# Swaps in a helical minibinder against a Pseudomonas Lar protein

The starting design is a 65-residue minibinder that lays two helices against its target, a Lar-family restriction alleviation protein from Pseudomonas.

Target sequence: MECHVCNQAAEEGDSVGDYVAVDCTDCGRYRISGTVIGQLERGRWLDTAASQQWLEEQRRDGVESPLITTSNVVWDGVWVQG

Starting design: SEEREMLNRIISRFLDIMIEIREMMKSPGISGEEVRILRRILERLMRITEEIERALREVRRAEQQ

The predicted pose of the binder on its target:
């Protein structure tokens, strides 16, 4: 599969409820909600650099597999408006 | 499904509004009072979006059965 953040090859992990786990060499491990995926499918995108920085900040704060949700992307400013 | 597409479209509109509010909060010269008001509005929009997301999850689950 392609990473939702950087579009490089990535591995999809197990889905838990509405979340999809992704393991990307460049972005690391993260989870992403089906709602955000639905928005990406409508032509929105995540800013690669901002999203990677956010993921690193979350891991630095002890979050092993950060979760990308609509709330996080608005509050933390990682969306690029389509 | 038509329901899923409609809910995704509504969420997209709410995201547009919330992102614009977030940008307004960064405006040069904006007052602390204005930021507080915009934050309160943004929090309410986020709660509505969460309700819509729950409905979307139910629609997706029904489509899988």
């Amino acid at each position: 599969m392609e990473c939702h953040v950087c579009n490089q090859a990535a591995e999809e992990g197990d889905s838990v409820g509405d979340y999809v786990a992704v393991d990307c060499t460049d972005c690391g491990r993260y989870r992403i909600s089906g709602t955000v995926i639905g928005q990406l499918e409508r032509g929105r995108w995540l800013d690669t650099a901002a999203s990677q920085q956010w993921l690193e900040e979350q891991r630095r704060d002890g979050v092993e597999s950060p979760l990308i949700t609509t709330s996080n992307v608005v509050w933390d400013g990682v969306w690029v408006q389509g | 499904s038509e329901e899923r597409e409609m809910l995704n479209r509504i969420i997209s509109r709410f995201l547009d509004i919330m992102i614009e509010i977030r940008e307004m909060m960064k405006s040069p010269g904006i007052s602390g009072e204005e930021v507080r008001i915009l934050r309160r509005i943004l929090e309410r929009l986020m709660r509505i979006t969460e309700e819509i997301e729950r409905a979307l999850r139910e629609v997706r689950r029904a489509e899988q059965q």

Helix 1 runs from target Gln39, Arg42 and Arg44 toward Val74, Trp75 and Trp79. Helix 2 returns from target Trp75 past Thr70 and Thr35 to Asp18. All structures and binding changes here are a computer model's predictions, with nothing measured. Each mutant is built on and compared with the template, the best binder so far.

## Glutamine in place of Glu53

Glu53 on helix 2 touches target Thr35 and hydrogen-bonds to Thr70. The swap is predicted to weaken binding. Glutamine keeps those contacts, so they don't explain the result, though binder Arg22 loses its hydrogen bond to the target's Trp75 backbone.

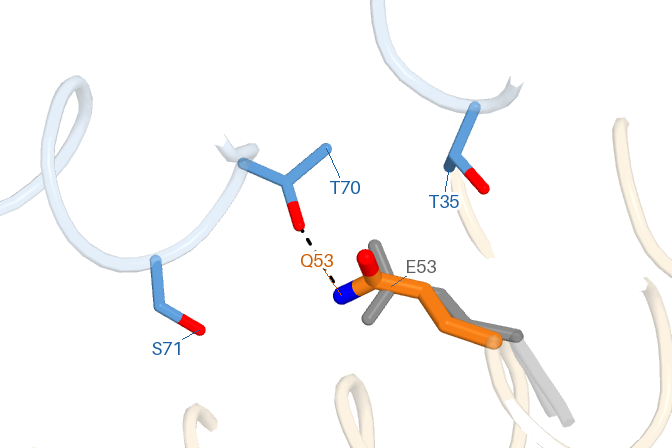
Glutamine (orange) in place of Glu53 (gray), with target Thr35, Thr70 and Ser71 in blue. In every panel, a dashed line is a polar contact in that particular model; the description keeps to bonds found in a majority of the models.

## Tyrosine in place of Asn8

Asn8 on helix 1 hydrogen-bonds through its backbone to target Gln39. Predicted affinity is higher with tyrosine, and this mutant becomes the template. The backbone bond survives, while the ring lies against target Thr35, Gly38 and Arg42, probably covering surface that the tiny glycine leaves open.

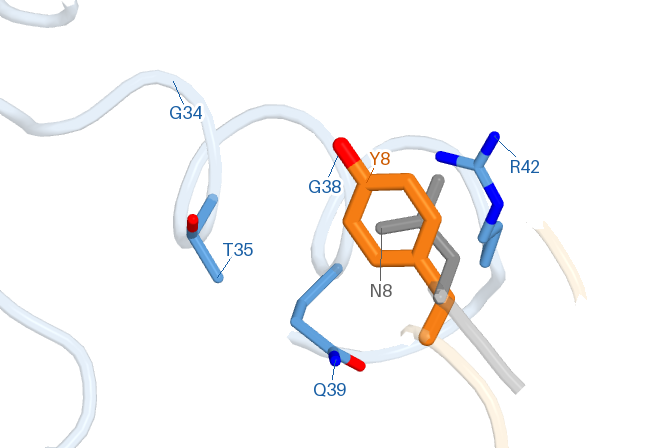
Tyrosine in place of Asn8, with target Thr35, Gly38, Gln39 and Arg42.

## Valine in place of Leu15, histidine in place of Arg57

Leu15 on helix 1 contacts target Arg44, Thr70 and Trp79, and Arg57 on helix 2 meets target Asp18. Together the swaps are predicted to be harmful. Histidine finds target Val16, Gly17, Tyr19 and the Asp18 backbone, but valine reaches only Arg44. Lost leucine packing may be responsible, though neither swap is tested alone.

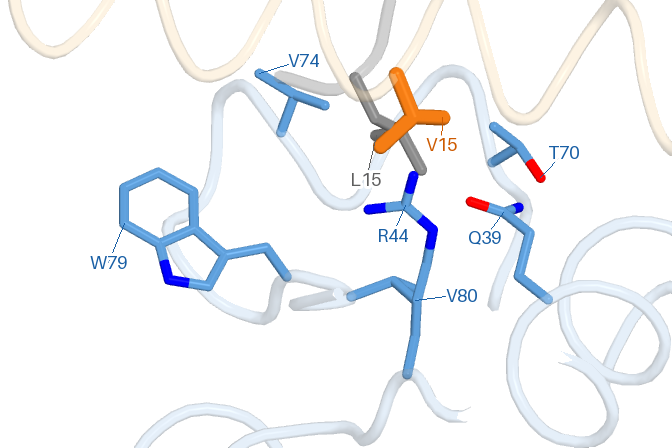
Valine in place of Leu15, with target Arg44, Thr70 and Trp79.

## Alanine in place of Ser12

Ser12 on helix 1 hydrogen-bonds to target Arg44. Alanine is predicted to be neutral, and the template keeps serine. The methyl group only grazes Arg44, suggesting that serine's bonding adds little.

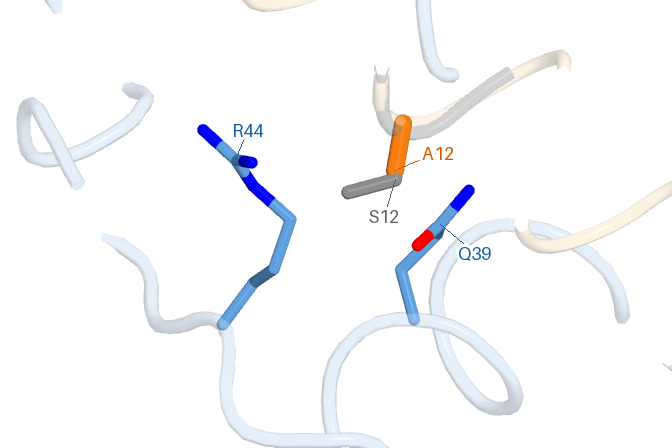
Alanine in place of Ser12, with target Gln39 and Arg44.

## Phenylalanine in place of Leu56

Leu56 on helix 2 rests against target Thr35. Predicted binding is much weaker with phenylalanine. The ring hardly meets Thr35, and binder Arg60 loses its hydrogen bond to that threonine. A flat, rigid ring probably fits here less well than leucine.

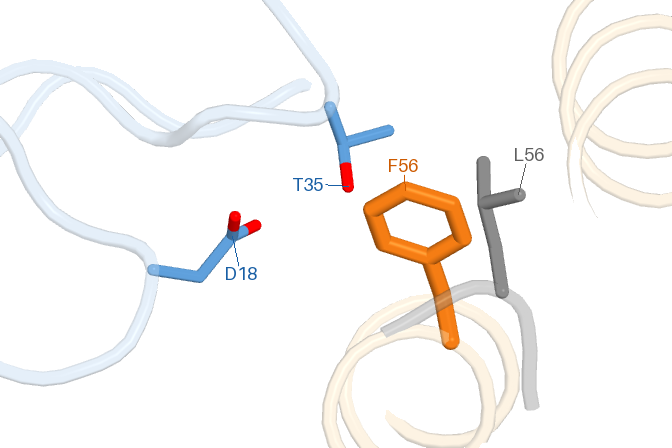
Phenylalanine in place of Leu56, with target Asp18 and Thr35.

## Glutamine in place of Glu5, alanine in place of Arg60

Glu5 on helix 1 forms a salt bridge with target Arg42. Arg60 on helix 2 pairs with target Asp18, touches Gly34 and hydrogen-bonds to Thr35. This mutant's predicted affinity is far lower. It cannot be placed reliably on the target, so its contacts are unknown. Lost charge pairing is a plausible cause, but the swaps cannot be separated.

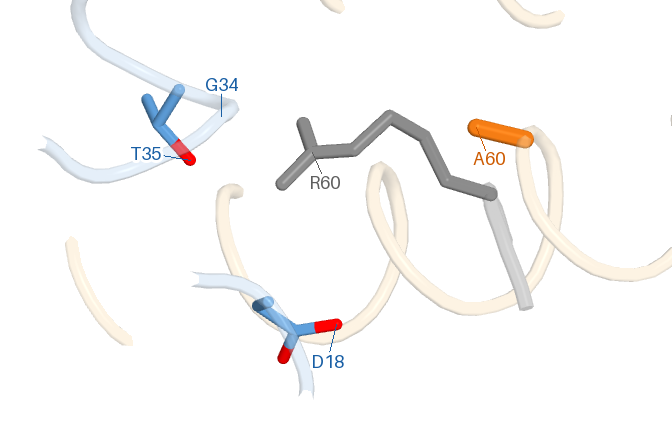
Alanine in place of Arg60, with target Asp18, Gly34 and Thr35.

## Valine in place of Met25

Met25, late in helix 1, leans on target Trp75. Valine is predicted to strengthen binding and joins the template. It still meets Trp75, while binder Arg22 gains contact with target Gly77 and binder Glu50 loses a hydrogen bond to target Ser71. Perhaps the compact side chain does the same packing with less flexibility to give up.

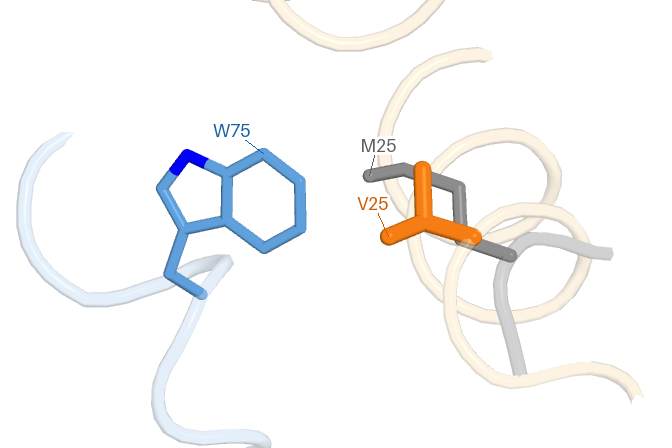
Valine in place of Met25, with target Trp75.

## Histidine in place of Arg22, leucine in place of Arg39

Arg22 on helix 1 hydrogen-bonds to the target backbone at Val74 and Trp75, and touches Trp75 and Gly77. Arg39 on helix 2 also meets that tryptophan. The pair of swaps is predicted to be deleterious. Both new residues contact Trp75, and histidine bonds to its backbone, but the Val74 bond and Gly77 contact disappear. Histidine may be too short, though leucine could share the blame.

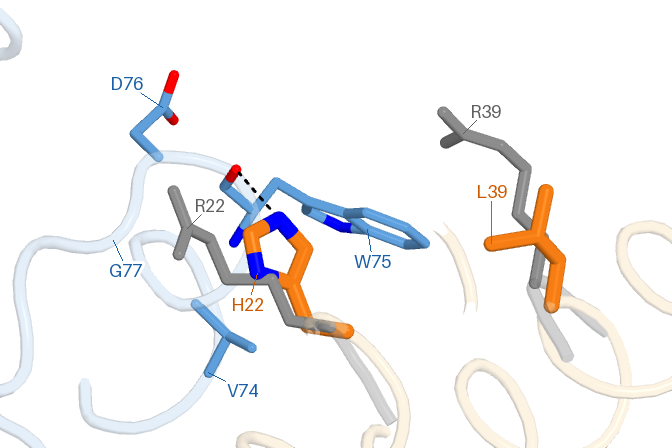
Histidine in place of Arg22 and leucine in place of Arg39, with target Val74, Trp75 and Gly77.

## Threonine in place of Ile19

Ile19 on helix 1 sits against target Trp79 and Gln81. With threonine, predicted affinity is lower. The new residue makes no lasting target contact, and binder Tyr8, Val25 and Thr49 lose some packing, despite gains elsewhere. Threonine probably lacks the reach for this loop.

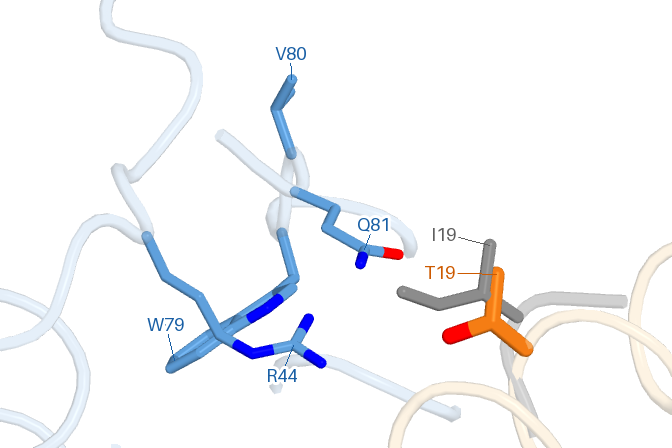
Threonine in place of Ile19, with target Trp79 and Gln81.

## Histidine in place of Leu56

Leu56 still lies against target Thr35. Histidine is predicted to weaken binding sharply. Like phenylalanine, it only brushes the threonine, which suggests that leucine's shape suits this spot better than a ring, polar or not.

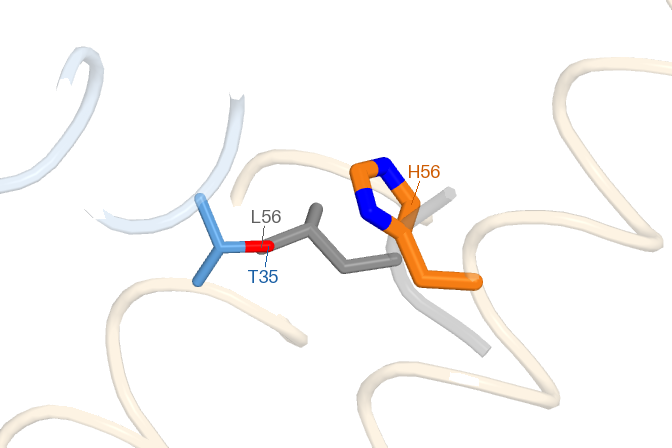
Histidine in place of Leu56, with target Thr35.

## Arginine in place of Met18

Met18 on helix 1 makes a nonpolar contact with target Val74. The swap is predicted to be very harmful. Arginine instead hydrogen-bonds to the target backbone at Thr70 and Ser71, while binder Val25 and Arg39 lose hold of target Trp75. Those bonds probably cannot repay the cost of forcing a charge into a greasy patch.

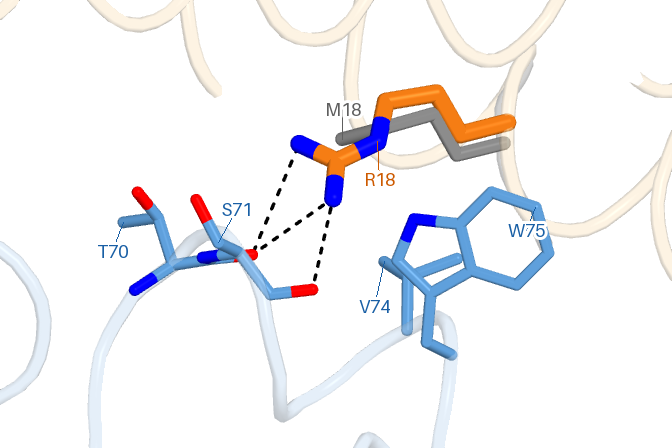
Arginine in place of Met18, with target Thr70, Ser71, Val74 and Trp75.

## Threonine in place of Asp16, leucine in place of Glu50

Asp16 on helix 1 forms a salt bridge with target Arg44, and Glu50 on helix 2 skims target Ser71. Predicted binding is about the same, and neither swap is kept. Threonine hydrogen-bonds to Arg44, while leucine only grazes target Thr70. The new bond may partly replace the salt bridge.

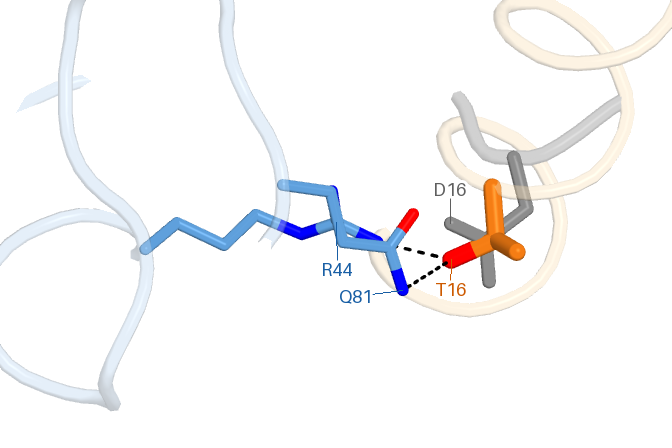
Threonine in place of Asp16, with target Arg44 and Gln81.

## Asparagine in place of Ile19

The template's Ile19 contacts target Trp79 and Gln81. Asparagine is predicted to be harmless, but isn't carried forward. It keeps the Gln81 contact and hydrogen-bonds to the Trp79 backbone. Set beside threonine, this suggests that a polar residue is tolerated provided it engages the loop.

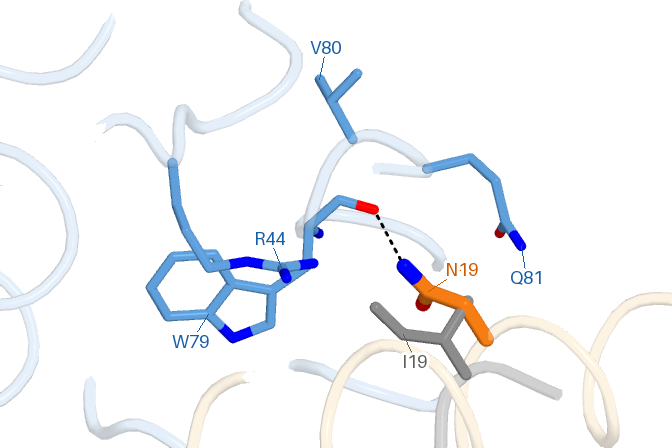
Asparagine in place of Ile19, with target Trp79 and Gln81.

## Asparagine in place of Tyr8

Tyr8 covers target Thr35, Gly38 and Arg42. Restoring the original residue makes predicted binding far weaker. Asparagine offers only its backbone hydrogen bond to target Gln39, supporting the idea that the ring's broad packing matters.

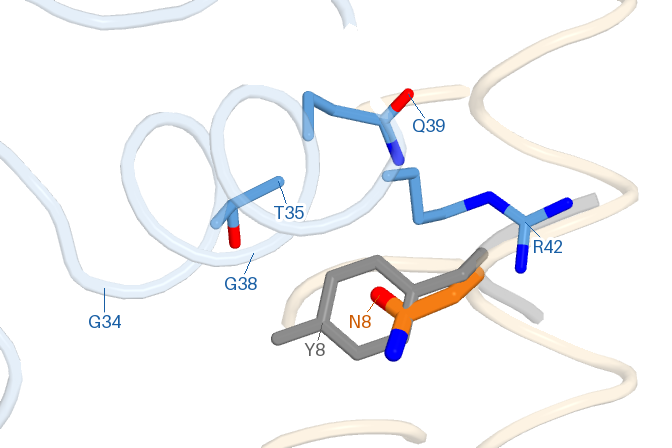
Asparagine in place of Tyr8, with target Thr35, Gly38, Gln39 and Arg42.

## Isoleucine in place of Glu5

Glu5 pairs with the positive charge of target Arg42. Isoleucine is predicted to be strongly deleterious. It scarcely reaches Arg42 and cannot form a salt bridge. Both mutants lacking this glutamate fare badly, so its charge is probably important.

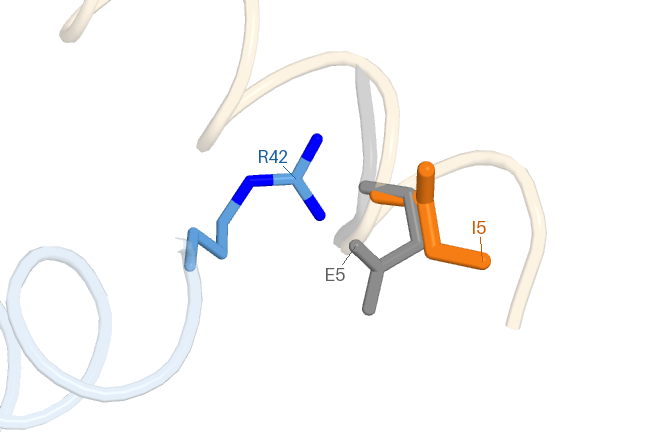
Isoleucine in place of Glu5, with target Arg42.

## Glutamine in place of Ser12, alanine in place of Glu58

Ser12 hydrogen-bonds to target Arg44, whereas Glu58 on helix 2 has no consistent target contact. The combination is predicted to be beneficial and becomes the template. Glutamine lies against target Gln39 and Arg44 and hydrogen-bonds to Gln39. Alanine stays off the interface, and binder Ile19 loses contact with target Trp79. Glutamine's reach may explain the gain, but helix-favoring alanine could contribute too.

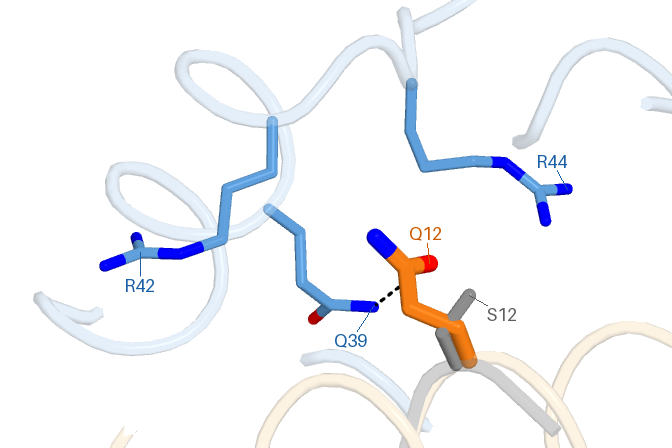
Glutamine in place of Ser12, with target Gln39, Arg42 and Arg44.

## Asparagine in place of Thr49, valine in place of Ile52

On helix 2, Thr49 nestles against target Thr70 and Ser71, while binder Ile52 makes no lasting target contact. Predicted affinity is much lower for this mutant. Asparagine trades that packing for a hydrogen bond to Thr70, and binder Ile11 and Glu53 lose interactions with the same residue. The loop probably fits less snugly, although valine, still off the interface, might disturb the binder's own packing.

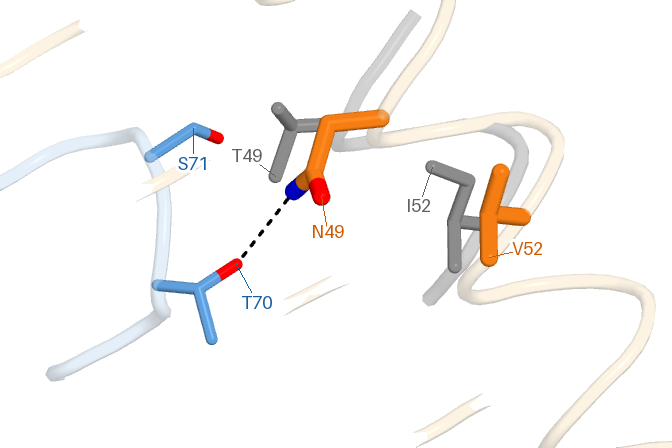
Asparagine in place of Thr49 and valine in place of Ile52, with target Thr70 and Ser71.

## The best design and what the target favors

The best design carries tyrosine in place of Asn8, glutamine in place of Ser12, valine in place of Met25 and alanine in place of Glu58. Its predicted binding is far stronger than the starting design's, and its interface is modelled with confidence.

Final design: SEEREMLYRIIQRFLDIMIEIREMVKSPGISGEEVRILRRILERLMRITEEIERALRAVRRAEQQ

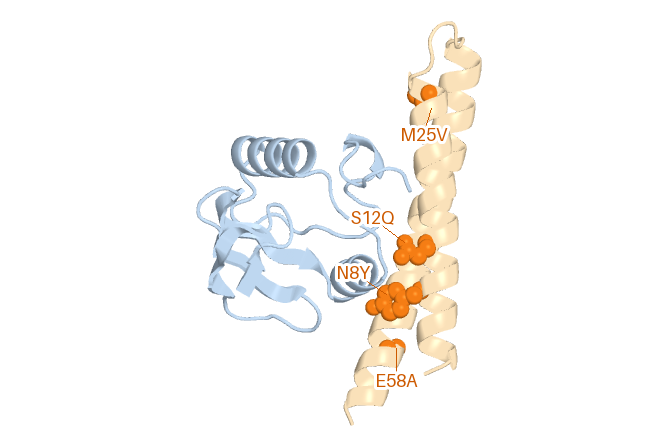
The final complex, with the target pale blue, the binder pale orange and the changed side chains as orange spheres.

On helix 1, the predictions favor an acid at position 5 facing target Arg42, and tyrosine at 8 over target Gly38. They also favor nonpolar methionine at 18 and compact valine at 25, against target Val74 and Trp75. On helix 2, they prefer glutamate at 53 by target Thr70 and leucine at 56 by target Thr35.

Paired swaps give less certain support to binder Gln12, Arg22 and Arg60 for long-reaching polar contacts, and to Leu15 and Thr49 for packing. Position 19 accepts isoleucine or asparagine, both of which reach the target loop.

The predictions argue against rings at 56, arginine at 18, threonine at 19 and losing the acid at 5 or 53. An added hydrogen bond is no guarantee of higher predicted affinity when close packing is lost along the way.